Supplementary Note: Sequential mutation of an antibody Fv against a ROK family protein

A glutamate on a helix is the most distinctive feature of this site: it offers a negative charge among leucines, and a second glutamate lies one turn further along. The target is a ROK family protein from Gammaproteobacteria, and the binder is an antibody Fv made of VH and VL. All structures here are computed, and each verdict on binding reflects how a structure prediction model rates the variant's interface, not a laboratory measurement. Residues are numbered sequentially along each chain.

Target sequence: MDDCHISAICKAANKGDLLATEVIEHVGRYLGKAISIAINLFNPQKVVIAGEIIEADKILLPAIQGCINTQVLKNFRQNLPVVTSQLDHQSAIGAFALAKRAMLNGVLLQRLLEN

Starting Fv: VH: QVQLVQSGAEVKKPGSSVKVSCKASGGSVSRAKIGWVRQAPGQGLEWVGSVVSALGLTNYARKFQGRVTITADKSSNIAYMELTSLRFEDTAVYYCARNEPLLVKSDSGRYVHAMAVWGQGTTVTVSS VL: QSALTQPPSASGSPGQSVTISCTGTYNDVGIFNYISWYQQHAGKVPKLMIFEVSERPSGVPDRFSGSKSGNTASLTVSGLQAEDEADYYCSSYVKATGTYVFGGGTKLTVL

In the starting model, VH covers the first part of the site. Lys33 in CDR-H1 forms a salt bridge with target Glu22, while Arg31, Ala54 and Leu55 pack against target Leu19. In CDR-H3, Tyr111 contacts target Leu18 and Thr21, hydrogen-bonds to Glu22 and pairs backbone to backbone with Gly16. VL covers the rest. Tyr93 in CDR-L3 hydrogen-bonds to target Glu25 and Arg29, Lys95 forms a salt bridge with Glu25, Ala96 sits against Gly66, and Phe32 in CDR-L1 rests on Pro62.

The first mutant carries the mutations A32S, N99P and G109K in VH and S54N in VL. It is predicted to improve binding over the starting Fv and becomes the current lead. The contacts do not explain the gain. VH residues 32 and 99 only graze target Leu18, Lys109 comes marginally near Lys15, and VL Asn54, like the serine before it, has no steady contact.

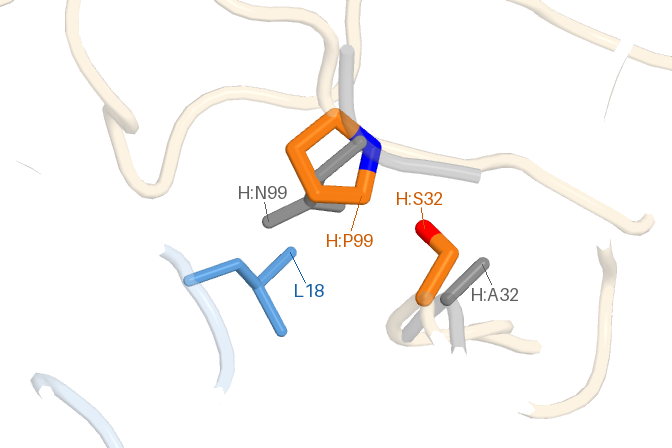
VH A32S and N99P beside target Leu18, with the old side chains in gray, the new ones in orange and the target residue in blue. Here and below, any dashes link polar atoms that lie close in one sampled model; some don't hold up in repeat predictions, and the text doesn't count them.

The next mutant combines L55I and Y111T in VH with F32L and A96D in VL. It ranks far worse than the current lead, which stays in place. The model finds no reliable placement for it, so there are no new contacts to compare. In the lead, Leu55 packs on target Leu19 and Val23, Tyr111 serves Gly16, Leu18, Thr21 and Glu22, and the two VL residues cover Pro62 and Gly66. Threonine is much smaller than tyrosine and has no aromatic ring, which may contribute, but four mutations arrive together.

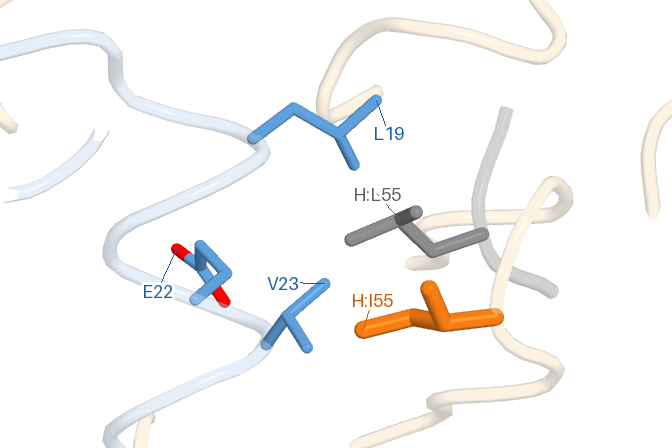
VH L55I with target Leu19, Glu22 and Val23.

A further mutant of the same lead pairs VH R110Y with VL Y93F. It underperforms the lead in silico and is not carried forward. Residue 110 moves from target Gly16 to Asn14, Lys58 and Ile59. Tyr111 loses its hydrogen bond to Glu22 and its backbone pairing with Gly16, a pairing that VH Lys109 takes up instead. VL Phe93 only brushes Glu25 and Arg29. Phenylalanine lacks the hydroxyl of tyrosine, so the loss of polar contact there probably costs something, though R110Y may share the blame.

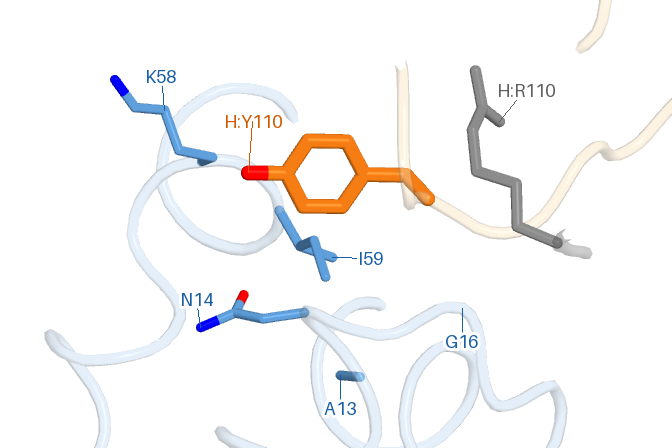
VH R110Y with target Ala13, Asn14, Gly16, Lys58 and Ile59, the old binder being laid onto the new pose.

Two VH mutations come next, V52I in CDR-H2 and P99T in CDR-H3. This mutant is expected to be a weaker binder than the current lead, which remains unchanged. Isoleucine keeps the packing on target Glu22 and adds Leu18, while residue 99 still barely reaches Leu18. On contacts alone the mutant should do no worse, so they leave the result unexplained.

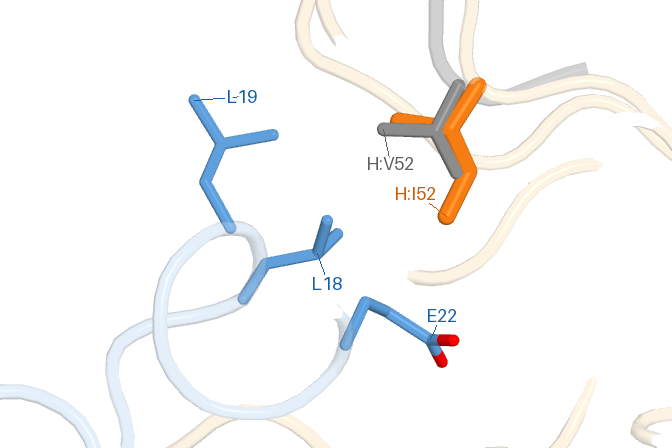
VH V52I with target Leu18, Leu19 and Glu22.

The following mutant carries VH K33L with VL Y26I and Y93I. The modelled interface deteriorates sharply, and the lead is kept. Leu33 gives up the salt bridge with target Glu22, and Ile93 loses both the hydrogen bonds to Glu25 and Arg29 and the packing on Glu25. Ile26 drops a marginal contact with Asn69, and VL Lys95 no longer packs on Glu25. A likely reason is that aliphatic side chains cannot answer the charges on this part of the target.

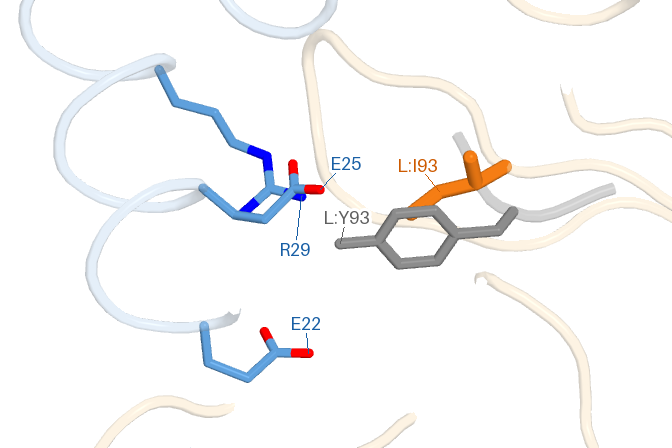
VL Y93I with target Glu22, Glu25 and Arg29.

Next, A96P and G98R are introduced together in CDR-L3 of VL. The mutant ranks far worse, leaving the lead as it was. Its placement on the target is unreliable. In the lead, Ala96 packs on target Gly66 and Gly98 lies close to Arg29 with little contact. Arginine at 98 would bring a positive charge towards another, a plausible source of trouble, but the proline is not tested separately.

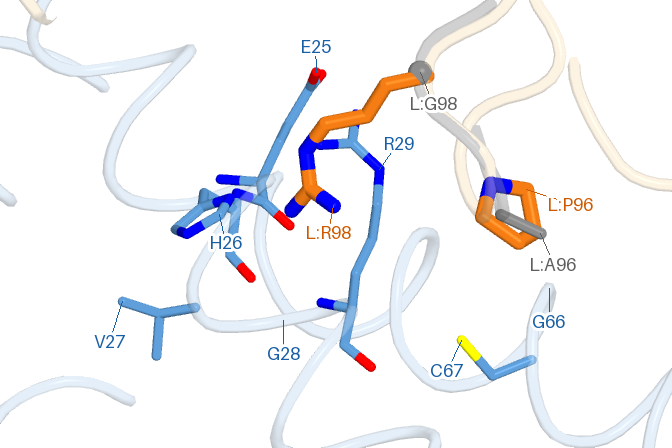
VL G98R and A96P with target Glu25, His26, Val27, Gly28, Arg29, Gly66 and Cys67, the variant being laid onto the earlier design's pose.

Another mutant joins S32D and Y111V in VH to Y26L in VL. It is predicted to impair binding severely and is set aside. Val111 keeps only the packing on target Leu18, losing Gly16, Thr21 and Glu22. Asp32 and Leu26 make the same marginal contacts as their predecessors, with Leu18 and Asn69. The loss of the large, polar-tipped tyrosine is the clearest change and probably matters most, although no variant isolates it.

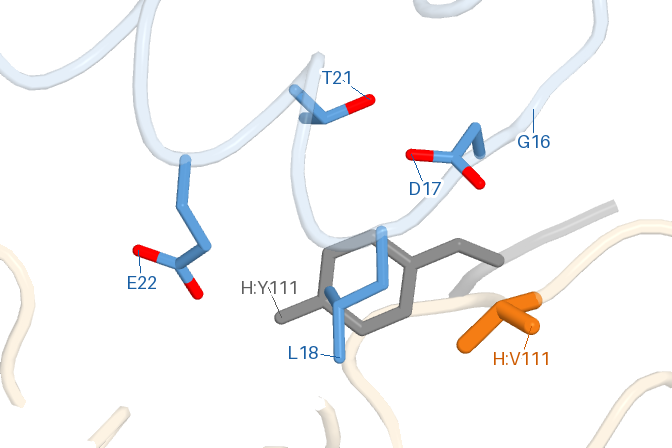
VH Y111V with target Gly16, Asp17, Leu18, Thr21 and Glu22.

The next mutant places histidine at two positions, V52H in VH and F32H in VL, alongside VL Y93F. In silico it underperforms the lead by a wide margin, and the lead stands. No trustworthy pose emerges. The lead's Val52 packs on target Glu22, Phe32 on Pro62 and Gly66, and Tyr93 bonds to Glu25 and Arg29. Y93F also occurs in the R110Y mutant, which still yields a pose and falls less far, so one or both of the more polar histidines may add to the damage.

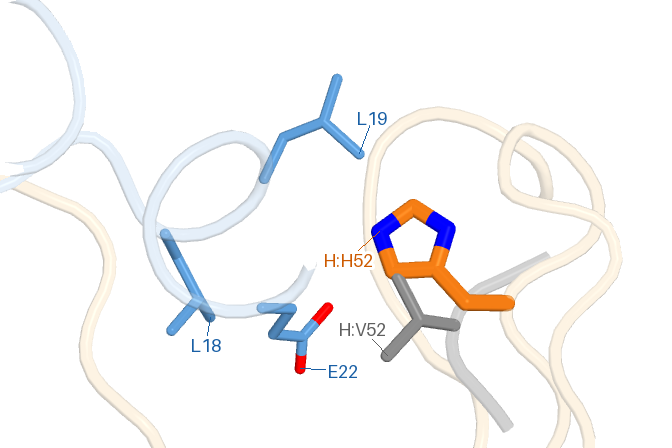
VH V52H with target Leu18, Leu19 and Glu22.

Four mutations follow: R31Y, K33N and L57F in VH, and A96M in VL. The result is a much weaker expected binder, and the current lead does not change. Again the model cannot settle on a pose. The residues replaced contact target Leu19, Glu22, His26 and Gly66 respectively. Asparagine carries no charge to pair with Glu22, which may be part of the problem, but the four effects cannot be separated.

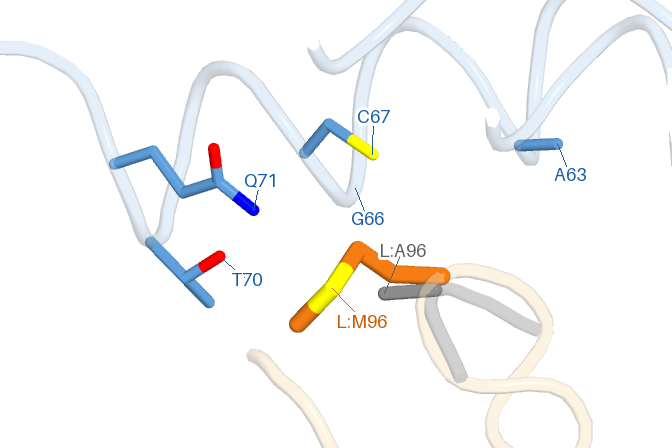
VL A96M with target Ala63, Gly66, Cys67, Thr70 and Gln71.

The mutant after that changes only VL, with F32L in CDR-L1 and K95V in CDR-L3. It outperforms the lead in silico and replaces it. Val95 gives up the salt bridge with target Glu25 yet keeps the packing on Glu25, Pro62 and Ala63, as well as its backbone hydrogen bond to Arg29. Leu32 loses steady contact, Asn27 loses its bond to Asn69, and Ala96 gains Cys67. A small apolar side chain probably suits Pro62 and Ala63, though the share of each mutation is unknown.

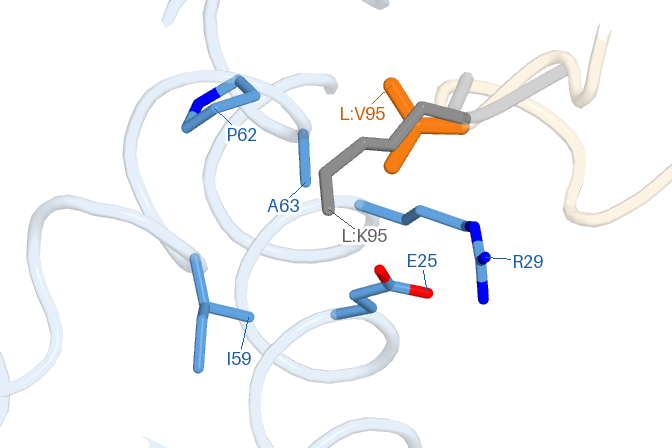
VL K95V with target Glu25, Arg29, Ile59, Pro62 and Ala63.

On this new lead, VH L57N is combined with VL G98W. The mutant ranks far worse and is dropped. Several contacts look favorable: Asn57 hydrogen-bonds to target His26, Trp98 packs on Arg29, and VH Arg31 gains a salt bridge with Asp17. VH Leu55 exchanges Val23 for Glu22, and Tyr111 loses its backbone pairing with Gly16. That loss may contribute, but the contacts do not account for so large a drop.

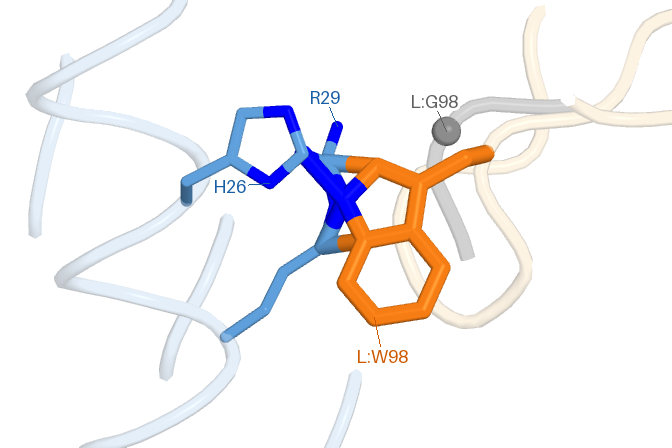
VL G98W with target His26 and Arg29.

The next mutant carries S32A and S53A in VH and V53D in VL. The modelled interface improves, and this mutant becomes the current lead. S32A restores the starting residue, which still only grazes target Leu18, and neither residue 53 has steady contact. Elsewhere, VL Asn27 now packs on Thr70 and Leu32 on Pro62 and Gln65, while Ala96 leaves Cys67. How the mutations bring about these shifts is not evident from the contacts.

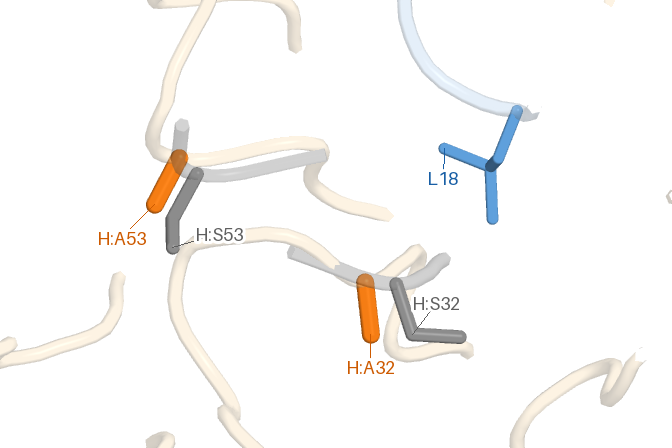
VH S32A and S53A with target Leu18.

Three VL mutations, N27S, Y93K and T97A, are then tried on that lead. Binding is predicted to be much impaired, so the lead is retained. Lys93 forms a salt bridge with target Glu25 but loses the hydrogen bonds to Glu25 and Arg29. Ser27 barely meets Thr70, Ala97 remains marginal at Arg29, and VH Tyr111 stops packing on Glu22. Lysine's positive charge is probably a poor match for neighboring Arg29.

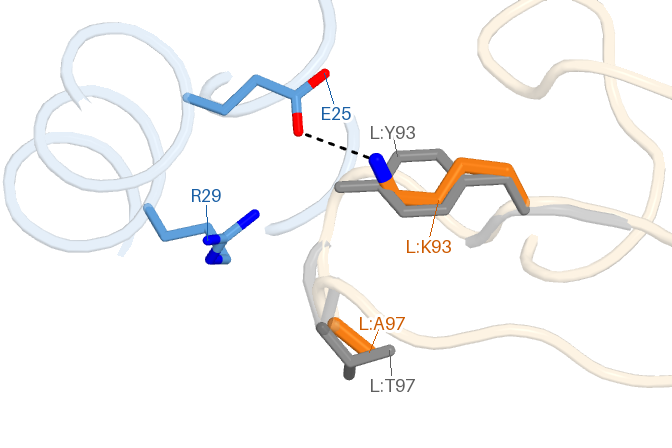
VL Y93K and T97A with target Glu25 and Arg29, the old binder being laid onto the new pose.

The following mutant has L55F in VH, with L32T and G98D in VL. It ranks far below the lead, which is unchanged. Phe55 keeps the packing on target Leu19, Glu22 and Val23. Thr32 trades Pro62 for a hydrogen bond to Asn69, and Asp98 packs on Arg29 but lies close to Glu22. In VH, Arg31 gains a salt bridge with Asp17, while Leu57 loses His26 and Tyr111 its backbone pairing with Gly16. Repulsion between Asp98 and Glu22 is one likely cost among several.

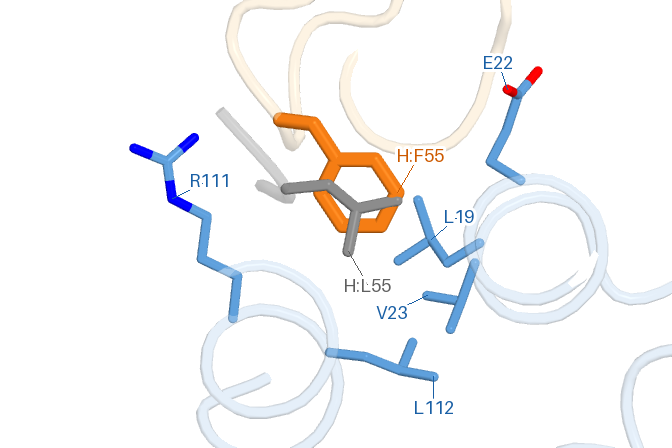
VH L55F with target Leu19, Glu22, Val23, Arg111 and Leu112.

Another mutant makes three VH mutations: R31V, A54L and Y111I. It is expected to be a far weaker binder, and the lead stays. Val31 and Leu54 still pack on target Leu19, whereas Ile111 has no steady contact, losing everything tyrosine provides at Gly16, Leu18, Thr21 and Glu22. Isoleucine has neither the aromatic ring nor the hydroxyl, which probably explains much of the drop.

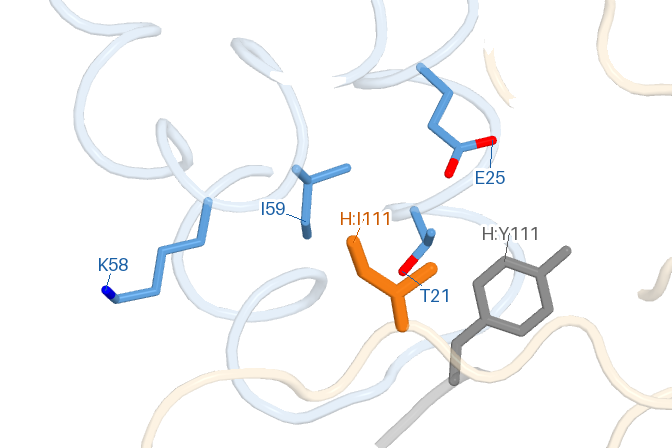
VH Y111I with target Thr21, Glu25, Lys58 and Ile59, the old binder being laid onto the new pose.

The best design overall is therefore the mutant that added S32A and S53A in VH and V53D in VL. It ranks far better than the starting Fv, and its modelled pose is confident.

Final Fv: VH: QVQLVQSGAEVKKPGSSVKVSCKASGGSVSRAKIGWVRQAPGQGLEWVGSVVAALGLTNYARKFQGRVTITADKSSNIAYMELTSLRFEDTAVYYCARPEPLLVKSDSKRYVHAMAVWGQGTTVTVSS VL: QSALTQPPSASGSPGQSVTISCTGTYNDVGILNYISWYQQHAGKVPKLMIFEDNERPSGVPDRFSGSKSGNTASLTVSGLQAEDEADYYCSSYVVATGTYVFGGGTKLTVL

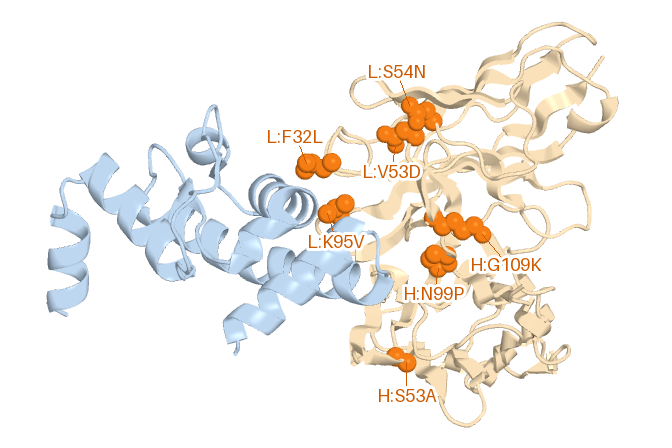
The whole final complex, with the target in pale blue, the binder in pale orange and the side chains that differ from the start shown as orange spheres.

Taken together, the predictions favor a binder that meets this target's charges with matched polar groups and its apolar patches with modest side chains. At VH 111 they favor tyrosine: threonine, valine and isoleucine all appear in mutants that rank far worse. At VL 93 tyrosine is again preferred, since it reaches both Glu25 and Arg29, and phenylalanine, isoleucine and lysine all accompany losses. VH 33 seems to want a positive charge for Glu22. Around Leu19 and Val23, the lead keeps Ala54 and Leu55, and at His26 it keeps Leu57; no replacement there ranks better, even where packing survives. At VL 95, valine appears to suit Pro62 and Ala63 better than lysine, although it arrives with F32L. What the predictions advise against is bulk, acid or proline at VL 96 beside Gly66, and any side chain at VL 98, where arginine, tryptophan and aspartate all coincide with large losses. Most of these mutations are tested in combination, so each preference remains provisional.